# Nanobody variants against a bacterial NIPSNAP domain-containing protein

Target, a bacterial NIPSNAP domain-containing protein: MKRIAFALVFLTVQAFAAEPPRMLVEIYHIAPGQHTAFLEAIAKYDEANRMAGLPPRQLYVHSDGASWDFLFIQPAETPPDKTAALNAAWEKLGLPSGADFFLSFRQYIASHEDTFVLGPTTAADFLASRKSKKK

Starting nanobody, numbered sequentially along the chain: QVQLVESGGGMVQPGGSLRLSCAASGFTFKYRAMSWVRRAPGKGPEWVSVISQKGDFTYYADSVEGRFTISRDNAKNTLYLQMNSLKPEDTALYYCARNHPRSFFGAIDYWGQGTQVTVSS

Co-folded model of the target and the binder:
């Protein structure tokens, strides 16, 4: 009588050292008394993201250490097929869009810093991605 | 493949005018806010102006407000900057720039090659 072995076939895909995704990091110092109003505005834009099939912004709230209040991370790219839906969501929600963000958000912040990064990744995965790029 | 190609730069005397153009391709132009950014010799980039997707909102750096006008033609996929009353301090390489759609303060996710504007006697 032959034993039926349940072999879990793990398709071991050799981990490709893919480039980490480009992300936009925004760091905010909020104007005195504006923290709740700022986050309420962000929540409305996160709802627009949801309507367009996009994730909410990743939020990190300052706990200790440096003086920033909020740190947000989001993809550097919006998928091209999502830009129409995103614009429609802003219009439907009556939200300022595109360039008029400049006036709409200035009242909440004392200062901001924006930068692009690669990640998330690990040291090992990042080193491996450099070898795959051959430079 | 995103391309932003600026044109219309040149030499002009103080008080003169120039109109810059930017031909956009490789993305849906009408869904993106657009900016002009300039870099003067020996300086870092300076944001000049931004225009919303529909062109119904514009905003300018204090140094150019009242003299420069940003506009767009979504049917032609073209961004414009009308520059009047030019001053020597407007001398710079002018870049067409595409705003990140979800950055509140105009992070730029793509830059053109730039067109040179020189204002001198």
């Amino acid at each position: 009588m032959k034993r039926i072995a349940f072999a879990l076939v793990f398709l071991t895909v050799q981990a490709f050292a893919a480039e980490p995704p480009r992300m936009l990091v925004e760091i905010y110092h909020i104007a005195p008394g504006q923290h709740t109003a700022f986050l309420e505005a962000i929540a409305k834009y996160d709802e627009a993201n949801r309507m367009a099939g996009l994730p909410p912004r990743q939020l990190y709230v300052h706990s200790d250490g440096a003086s920033w209040d909020f740190l947000f991370i989001q993809p550097a790219e919006t998928p091209p097929d999502k830009t129409a839906a995103l614009n429609a969501a802003w219009e439907k929600l009556g939200l300022p869009s595109g360039a008029d963000f400049f006036l709409s958000f200035r009242q909440y912040i004392a200062s901001h810093e924006d930068t692009f990064v690669l990640g998330p990744t690990t040291a090992a995965d990042f080193l491996a991605s450099r070898k795959s790029k051959k430079k | 493949q995103v391309q932003l190609v600026e044109s219309g730069g040149g030499m002009v005397q103080p008080g003169g005018s120039l109109r810059l153009s930017c031909a956009a391709s490789g993305f849906t132009f009408k869904y993106r806010a657009m900016s002009w950014v300039r870099r003067a010799p020996g300086k870092g980039p300076e944001w000049v102006s931004v225009i919303s997707q529909k062109g119904d909102f514009t905003y300018y750096a204090d140094s150019v407000e009242g003299r420069f006008t940003i506009s767009r033609d979504n049917a032609k996929n073209t961004l414009y900057l009308q520059m009047n009353s030019l001053k020597p301090e407007d001398t710079a390489l002018y870049y067409c720039a595409r705003n990140h759609p979800r950055s509140f303060f105009g992070a730029i996710d793509y830059w053109g090659q730039g067109t040179q504007v020189t204002v001198s006697s």

All structures and binding effects described here were computed, and none was measured.

Candidate 1. Tyr31→Gln/Phe57→Ser replaced two binder aromatics. Tyr31 in CDR1 lay against target Thr83, Ala84 and Asn87, while Phe57 in CDR2 covered target Ala99, Asp100 and Leu103. The candidate ranked better than the start and became the best design so far. Gln31 kept a backbone hydrogen bond to target Asn87 but stopped packing against it, and Ser57 hydrogen-bonded to target Asp100. A hydroxyl may suit that carboxylate better than a phenyl ring does, though this candidate alone could not separate the swaps.

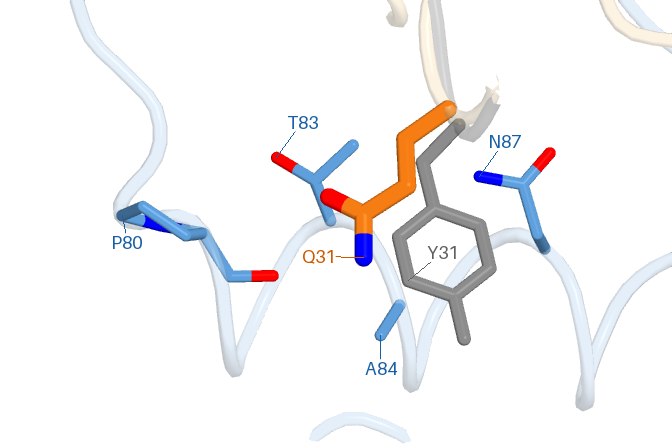
Tyr31→Gln near target Thr83, Ala84 and Asn87, with the old side chain gray, the new one orange and target residues blue. In every panel, a dashed line is a polar contact in that particular model; the text follows the consensus of the predictions, so the two can differ.

Candidate 2. Arg98→Gln/Phe105→Met/Asp109→Glu altered CDR3. Binder Arg98 formed a salt bridge with target Glu77, binder Phe105 touched target Tyr28, Arg106, Ile109 and His112, and binder Asp109 met target Arg22 and Phe116. The result was a poorer predicted binder than candidate 1. Gln98 found no lasting partner, Met105 lost target Tyr28, and Glu109 traded target Phe116 for Ala76 and Glu77. Removing a positive charge while bringing an acid near target Glu77 was plausibly unfavorable.

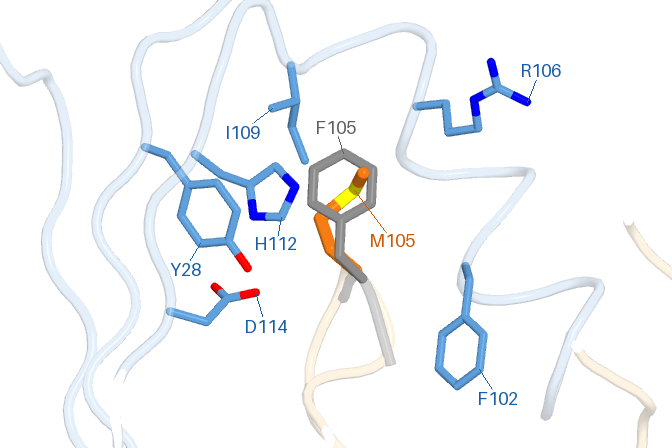
Phe105→Met with target Tyr28, Arg106, Ile109 and His112.

Candidate 3. Gln31→Ser/Arg102→His/Phe104→Met spanned CDR1 and CDR3. Gln31 rested on target Thr83 and Ala84. Arg102 lay along target Leu54 and Leu86, with backbone hydrogen bonds to target Arg57 and Gln74. Phe104 filled a pocket of target Tyr28, Ile42, Arg57, Phe72, Phe101 and Phe105. The swaps were predicted to be strongly deleterious. Ser31 kept only its bond to target Asn87, His102 gained bonds to target Arg57 and Thr78 but lost Leu54 and Gln74, and Met104 reached less of the pocket. These losses may have added up.

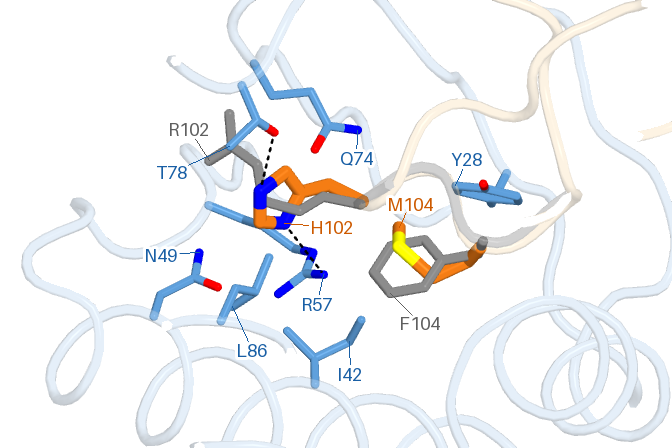
Arg102→His/Phe104→Met among target Tyr28, Ile42, Arg57, Thr78 and Leu86.

Candidate 4. Val50→Trp/His100→Thr/Pro101→Met changed CDR2 and CDR3. Val50 touched target Ala99 and Phe102, and Pro101 touched target Thr78. His100 nestled against target Leu24, Gln74 and Ala76 and hydrogen-bonded to the target backbone at Pro75 and Ala76. This candidate ranked far worse than candidate 1. It could not be placed reliably on the target, so crowding by tryptophan and loss of the histidine's bonds were only possible explanations.

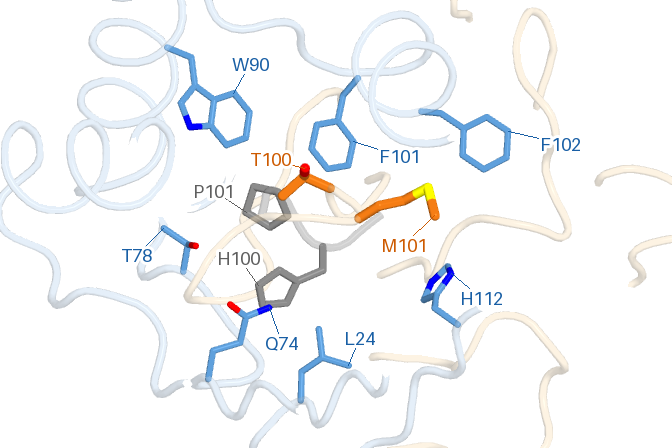
His100→Thr/Pro101→Met near target Leu24, Gln74, Thr78 and Trp90.

Candidate 5. Thr28→Met/Ile51→Tyr involved two marginal contacts: Thr28 in CDR1 grazed target Pro80, and Ile51 in CDR2 grazed target Ala99. The pair badly underperformed the best design so far in silico. No dependable complex emerged, and the old contacts did not explain the drop. Position 51 usually points into a nanobody's core, where tyrosine might fit poorly.

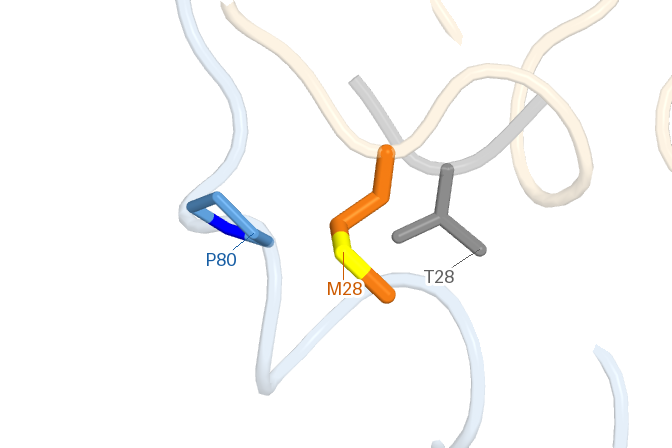
Thr28→Met beside target Pro80.

Candidate 6. Ser103→Trp/Phe104→Leu/Ile108→Leu fell within CDR3. Ser103 hydrogen-bonded to target Glu26, Phe104 occupied its pocket and made a backbone bond to the same glutamate, and Ile108 only brushed target Phe116. Predicted binding was much weaker than for candidate 1. The binding geometry was unresolved, but tryptophan may have been too large for a polar site that held a small hydroxyl.

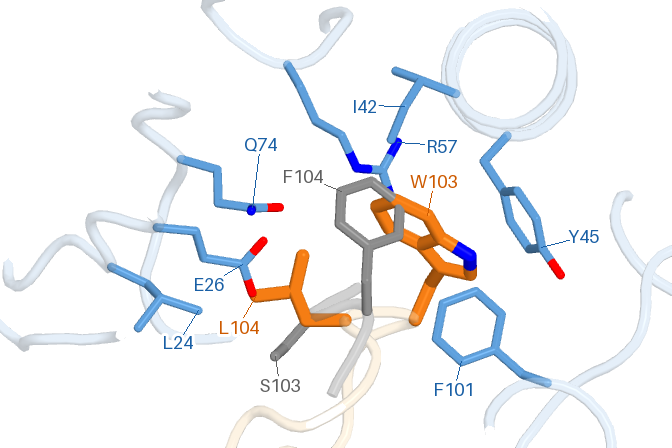
Ser103→Trp/Phe104→Leu with target Glu26, Ile42, Arg57 and Phe101.

Candidate 7. Pro101→Tyr replaced the CDR3 proline that leaned on target Thr78. On its own, this swap made a far poorer predicted binder. With no trustworthy placement, new contacts could not be read. Proline probably helped hold the loop's shape, and a tyrosine ring may also have lacked room.

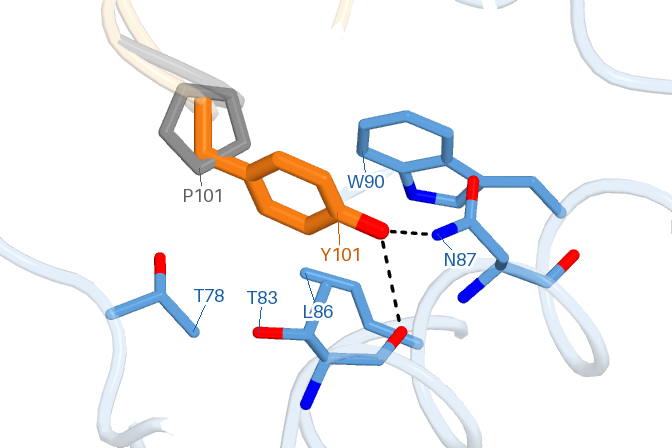
Pro101→Tyr near target Thr78, Leu86, Asn87 and Trp90.

Candidate 8. Gln31→Tyr restored the starting CDR1 residue where glutamine touched target Thr83 and Ala84 and made a backbone bond to target Asn87. It outperformed candidate 1 in silico and became the best design so far. Tyr31 kept those contacts and again packed against target Asn87, while binder Ser52 gained a hydrogen bond to the backbone of target Ala99. The broad ring likely covered the helix more fully. Only Phe57→Ser now differed from the start, so that swap was itself predicted to be beneficial.

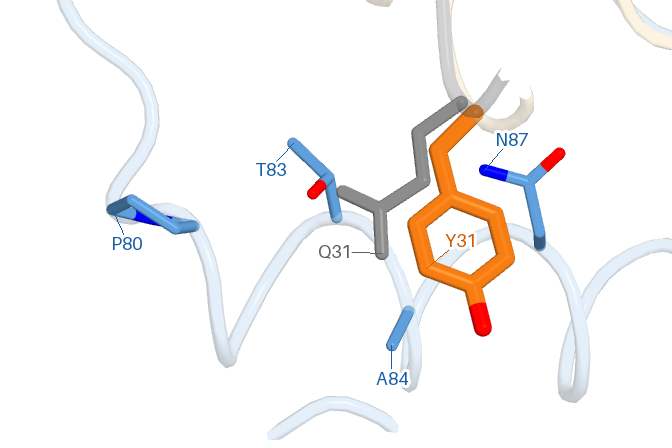
Gln31→Tyr alongside target Thr83, Ala84 and Asn87.

Candidate 9. Ser52→Lys/Arg102→Leu/Phe104→Met replaced the CDR2 serine bonded to target Ala99, the CDR3 arginine lying along target Leu54 and Leu86, and the pocket-filling phenylalanine. It ranked far worse than candidate 8. No credible bound arrangement was found. Lysine may have been too long for serine's close backbone contact, and leucine offered no polar group near target Asn49 and Thr78.

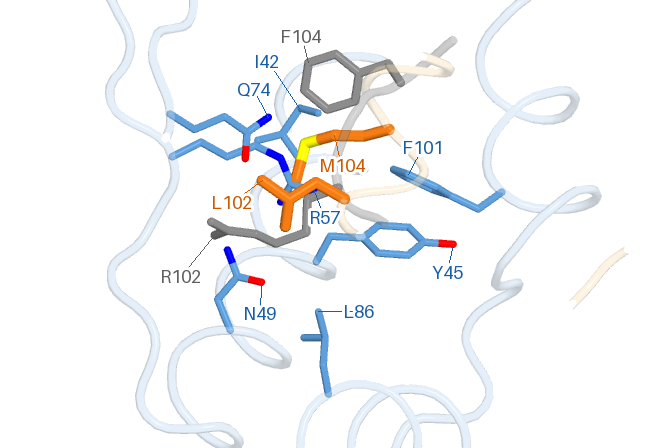
Arg102→Leu/Phe104→Met laid onto the earlier design's pose, with target Ile42, Asn49, Arg57 and Leu86.

Candidate 10. Val50→Trp/Lys54→Arg/Gly106→Asn enlarged three binder residues. In CDR2, Val50 sat against target Ala99 and Phe102, and Lys54 scarcely reached target Glu91. In CDR3, Gly106 skimmed target Phe102. The combination was predicted to be highly deleterious, and its position on the target was uncertain. Extra bulk around target Phe102 would fit both this result and candidate 4, although Trp50 was never tried alone.

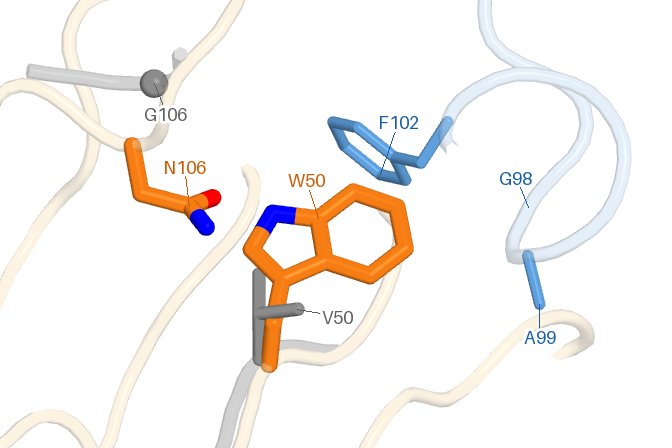
Val50→Trp/Gly106→Asn around target Gly98, Ala99 and Phe102.

Candidate 11. His100→Val replaced the CDR3 ring that touched target Leu24, Gln74 and Ala76 and bonded to the backbone of target Pro75. The candidate was predicted to bind far more weakly than the best design so far. Its complex was too uncertain to interpret, but valine's short, branched, nonpolar side chain presumably supplied neither the reach nor the hydrogen bond.

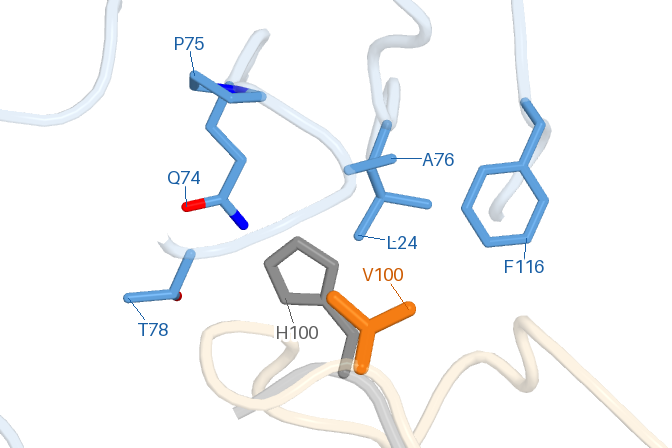
His100→Val with target Leu24, Gln74, Pro75 and Ala76.

Candidate 12. Arg102→Gln/Phe104→Pro/Phe105→Leu shrank three CDR3 side chains. Arg102 contacted target Leu54, Arg57, Gln74 and Leu86, Phe104 reached deep into its largely aromatic pocket, and binder Phe105 met target Tyr28, Arg106, Ile109 and His112. The candidate ranked far better than candidate 8 and became the best design so far. Gln102 kept the backbone bonds and added hydrogen bonds to target Asn49 and Thr78. Pro104 touched only target Phe101 and Phe105, Leu105 settled against target Glu26, Tyr28, His112 and Asp114, and binder Pro101 reached target Trp90. New polar bonds and a stiffer loop may have outweighed the lost packing, but no swap could be credited individually.

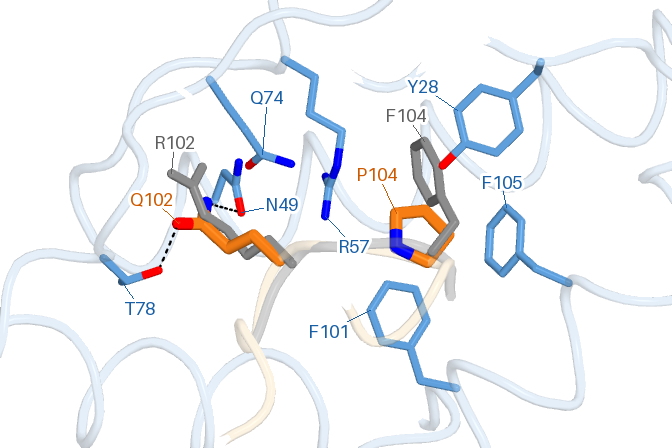
Arg102→Gln/Phe104→Pro among target Asn49, Thr78, Phe101 and Phe105.

Candidate 13. Tyr59→Ser/His100→Ser/Leu105→Phe affected CDR2 and CDR3. Tyr59 lay on target Ala99 and Leu103 and bonded to target Asp100, His100 bonded to the target backbone at Pro75 and Ala76, and Leu105 touched target Glu26, Tyr28, His112 and Asp114. Compared with candidate 12, this was a far poorer predicted binder. Both serines made only glancing contact, and binder Phe105 touched just target Ile109 and His112. The serines were probably too short to replace rings that both packed and hydrogen-bonded.

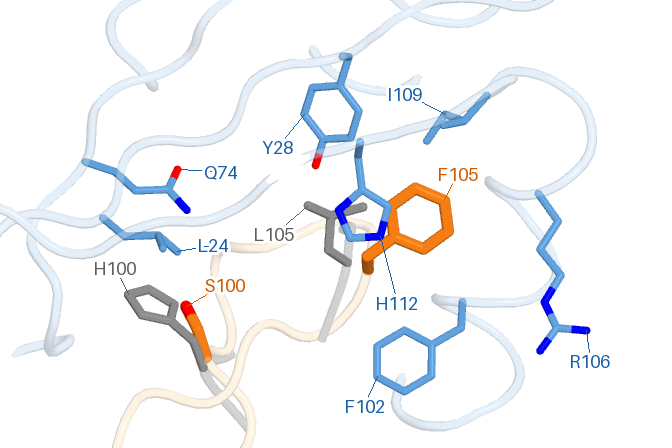
His100→Ser/Leu105→Phe with target Leu24, Gln74, Ile109 and His112.

Candidate 14. Gln102→Gly/Pro104→Val exchanged the CDR3 glutamine bonded to target Asn49 and Thr78 and the proline resting on target Phe101 and Phe105. In silico, it underperformed candidate 12 by a wide margin. Gly102 retained only the backbone bonds, while Val104 kept proline's partners and added target Tyr28. That extra packing apparently could not offset lost side-chain bonds and a more flexible loop.

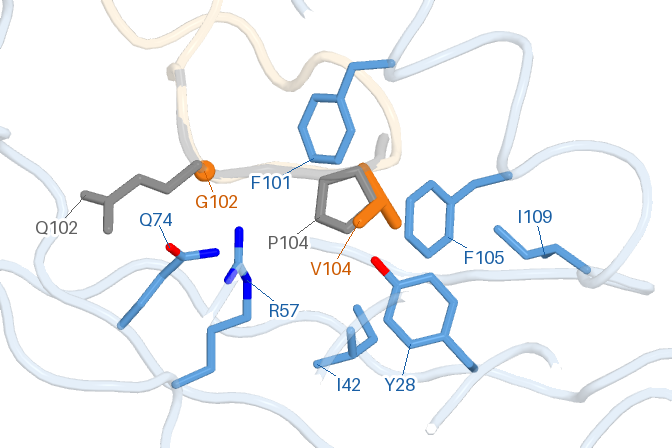
Gln102→Gly/Pro104→Val near target Tyr28, Arg57, Gln74 and Phe101.

Candidate 15. Ser52→Arg/Arg98→Glu/Ser103→Lys changed charges in CDR2 and CDR3. Ser52 bonded to the backbone of target Ala99, Arg98 paired with target Glu77, and Ser103 bonded to target Glu26. It ranked far worse than the best design so far, without a convincing bound structure. Glu98 may have repelled target Glu77, and long side chains may not have fitted the serine sites, even with an acid nearby to attract lysine.

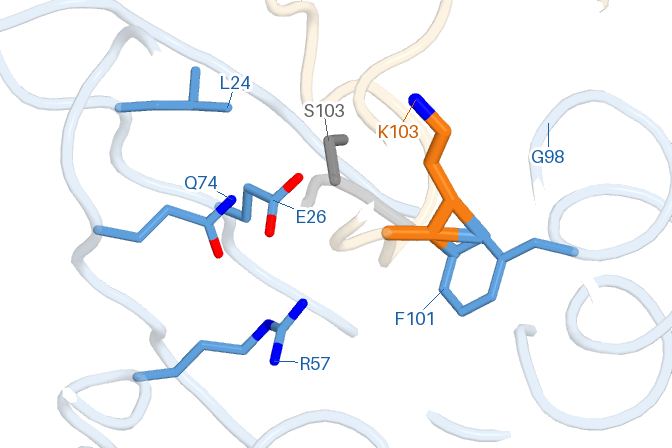
Ser103→Lys with target Leu24, Glu26, Arg57 and Gln74.

Candidate 12 was the best design overall. It carried Phe57→Ser/Arg102→Gln/Phe104→Pro/Phe105→Leu, ranked far better than the start and had a confidently predicted interface.

Final sequence: QVQLVESGGGMVQPGGSLRLSCAASGFTFKYRAMSWVRRAPGKGPEWVSVISQKGDSTYYADSVEGRFTISRDNAKNTLYLQMNSLKPEDTALYYCARNHPQSPLGAIDYWGQGTQVTVSS

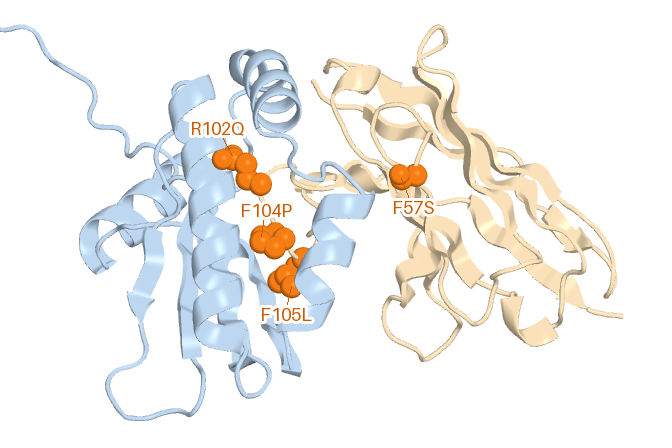
The whole final complex, with the target pale blue, the binder pale orange and side chains that differ from the start as orange spheres.

The predictions favored an interface carried by binder CDR3. It placed Arg98 opposite target Glu77, His100 against the target backbone at Pro75 and Ala76, and a compact Pro101 by target Thr78 and Trp90. Polar Gln102 reached target Asn49 and Thr78, and small Ser103 met target Glu26. Modestly sized, nonpolar Pro104 and Leu105 were favored as a set with Gln102. Elsewhere, the predictions preferred aromatic Tyr31 on the target helix at Asn87, hydroxyls from Ser57 and Tyr59 toward target Asp100, and small Val50 and Ser52 near target Ala99. They most clearly disfavored valine at binder position 100 and tyrosine at 101. On the less direct evidence of combined swaps, they also argued against bulk at 50, 52 or 103, loss of the positive charge at 98, and glycine at 102.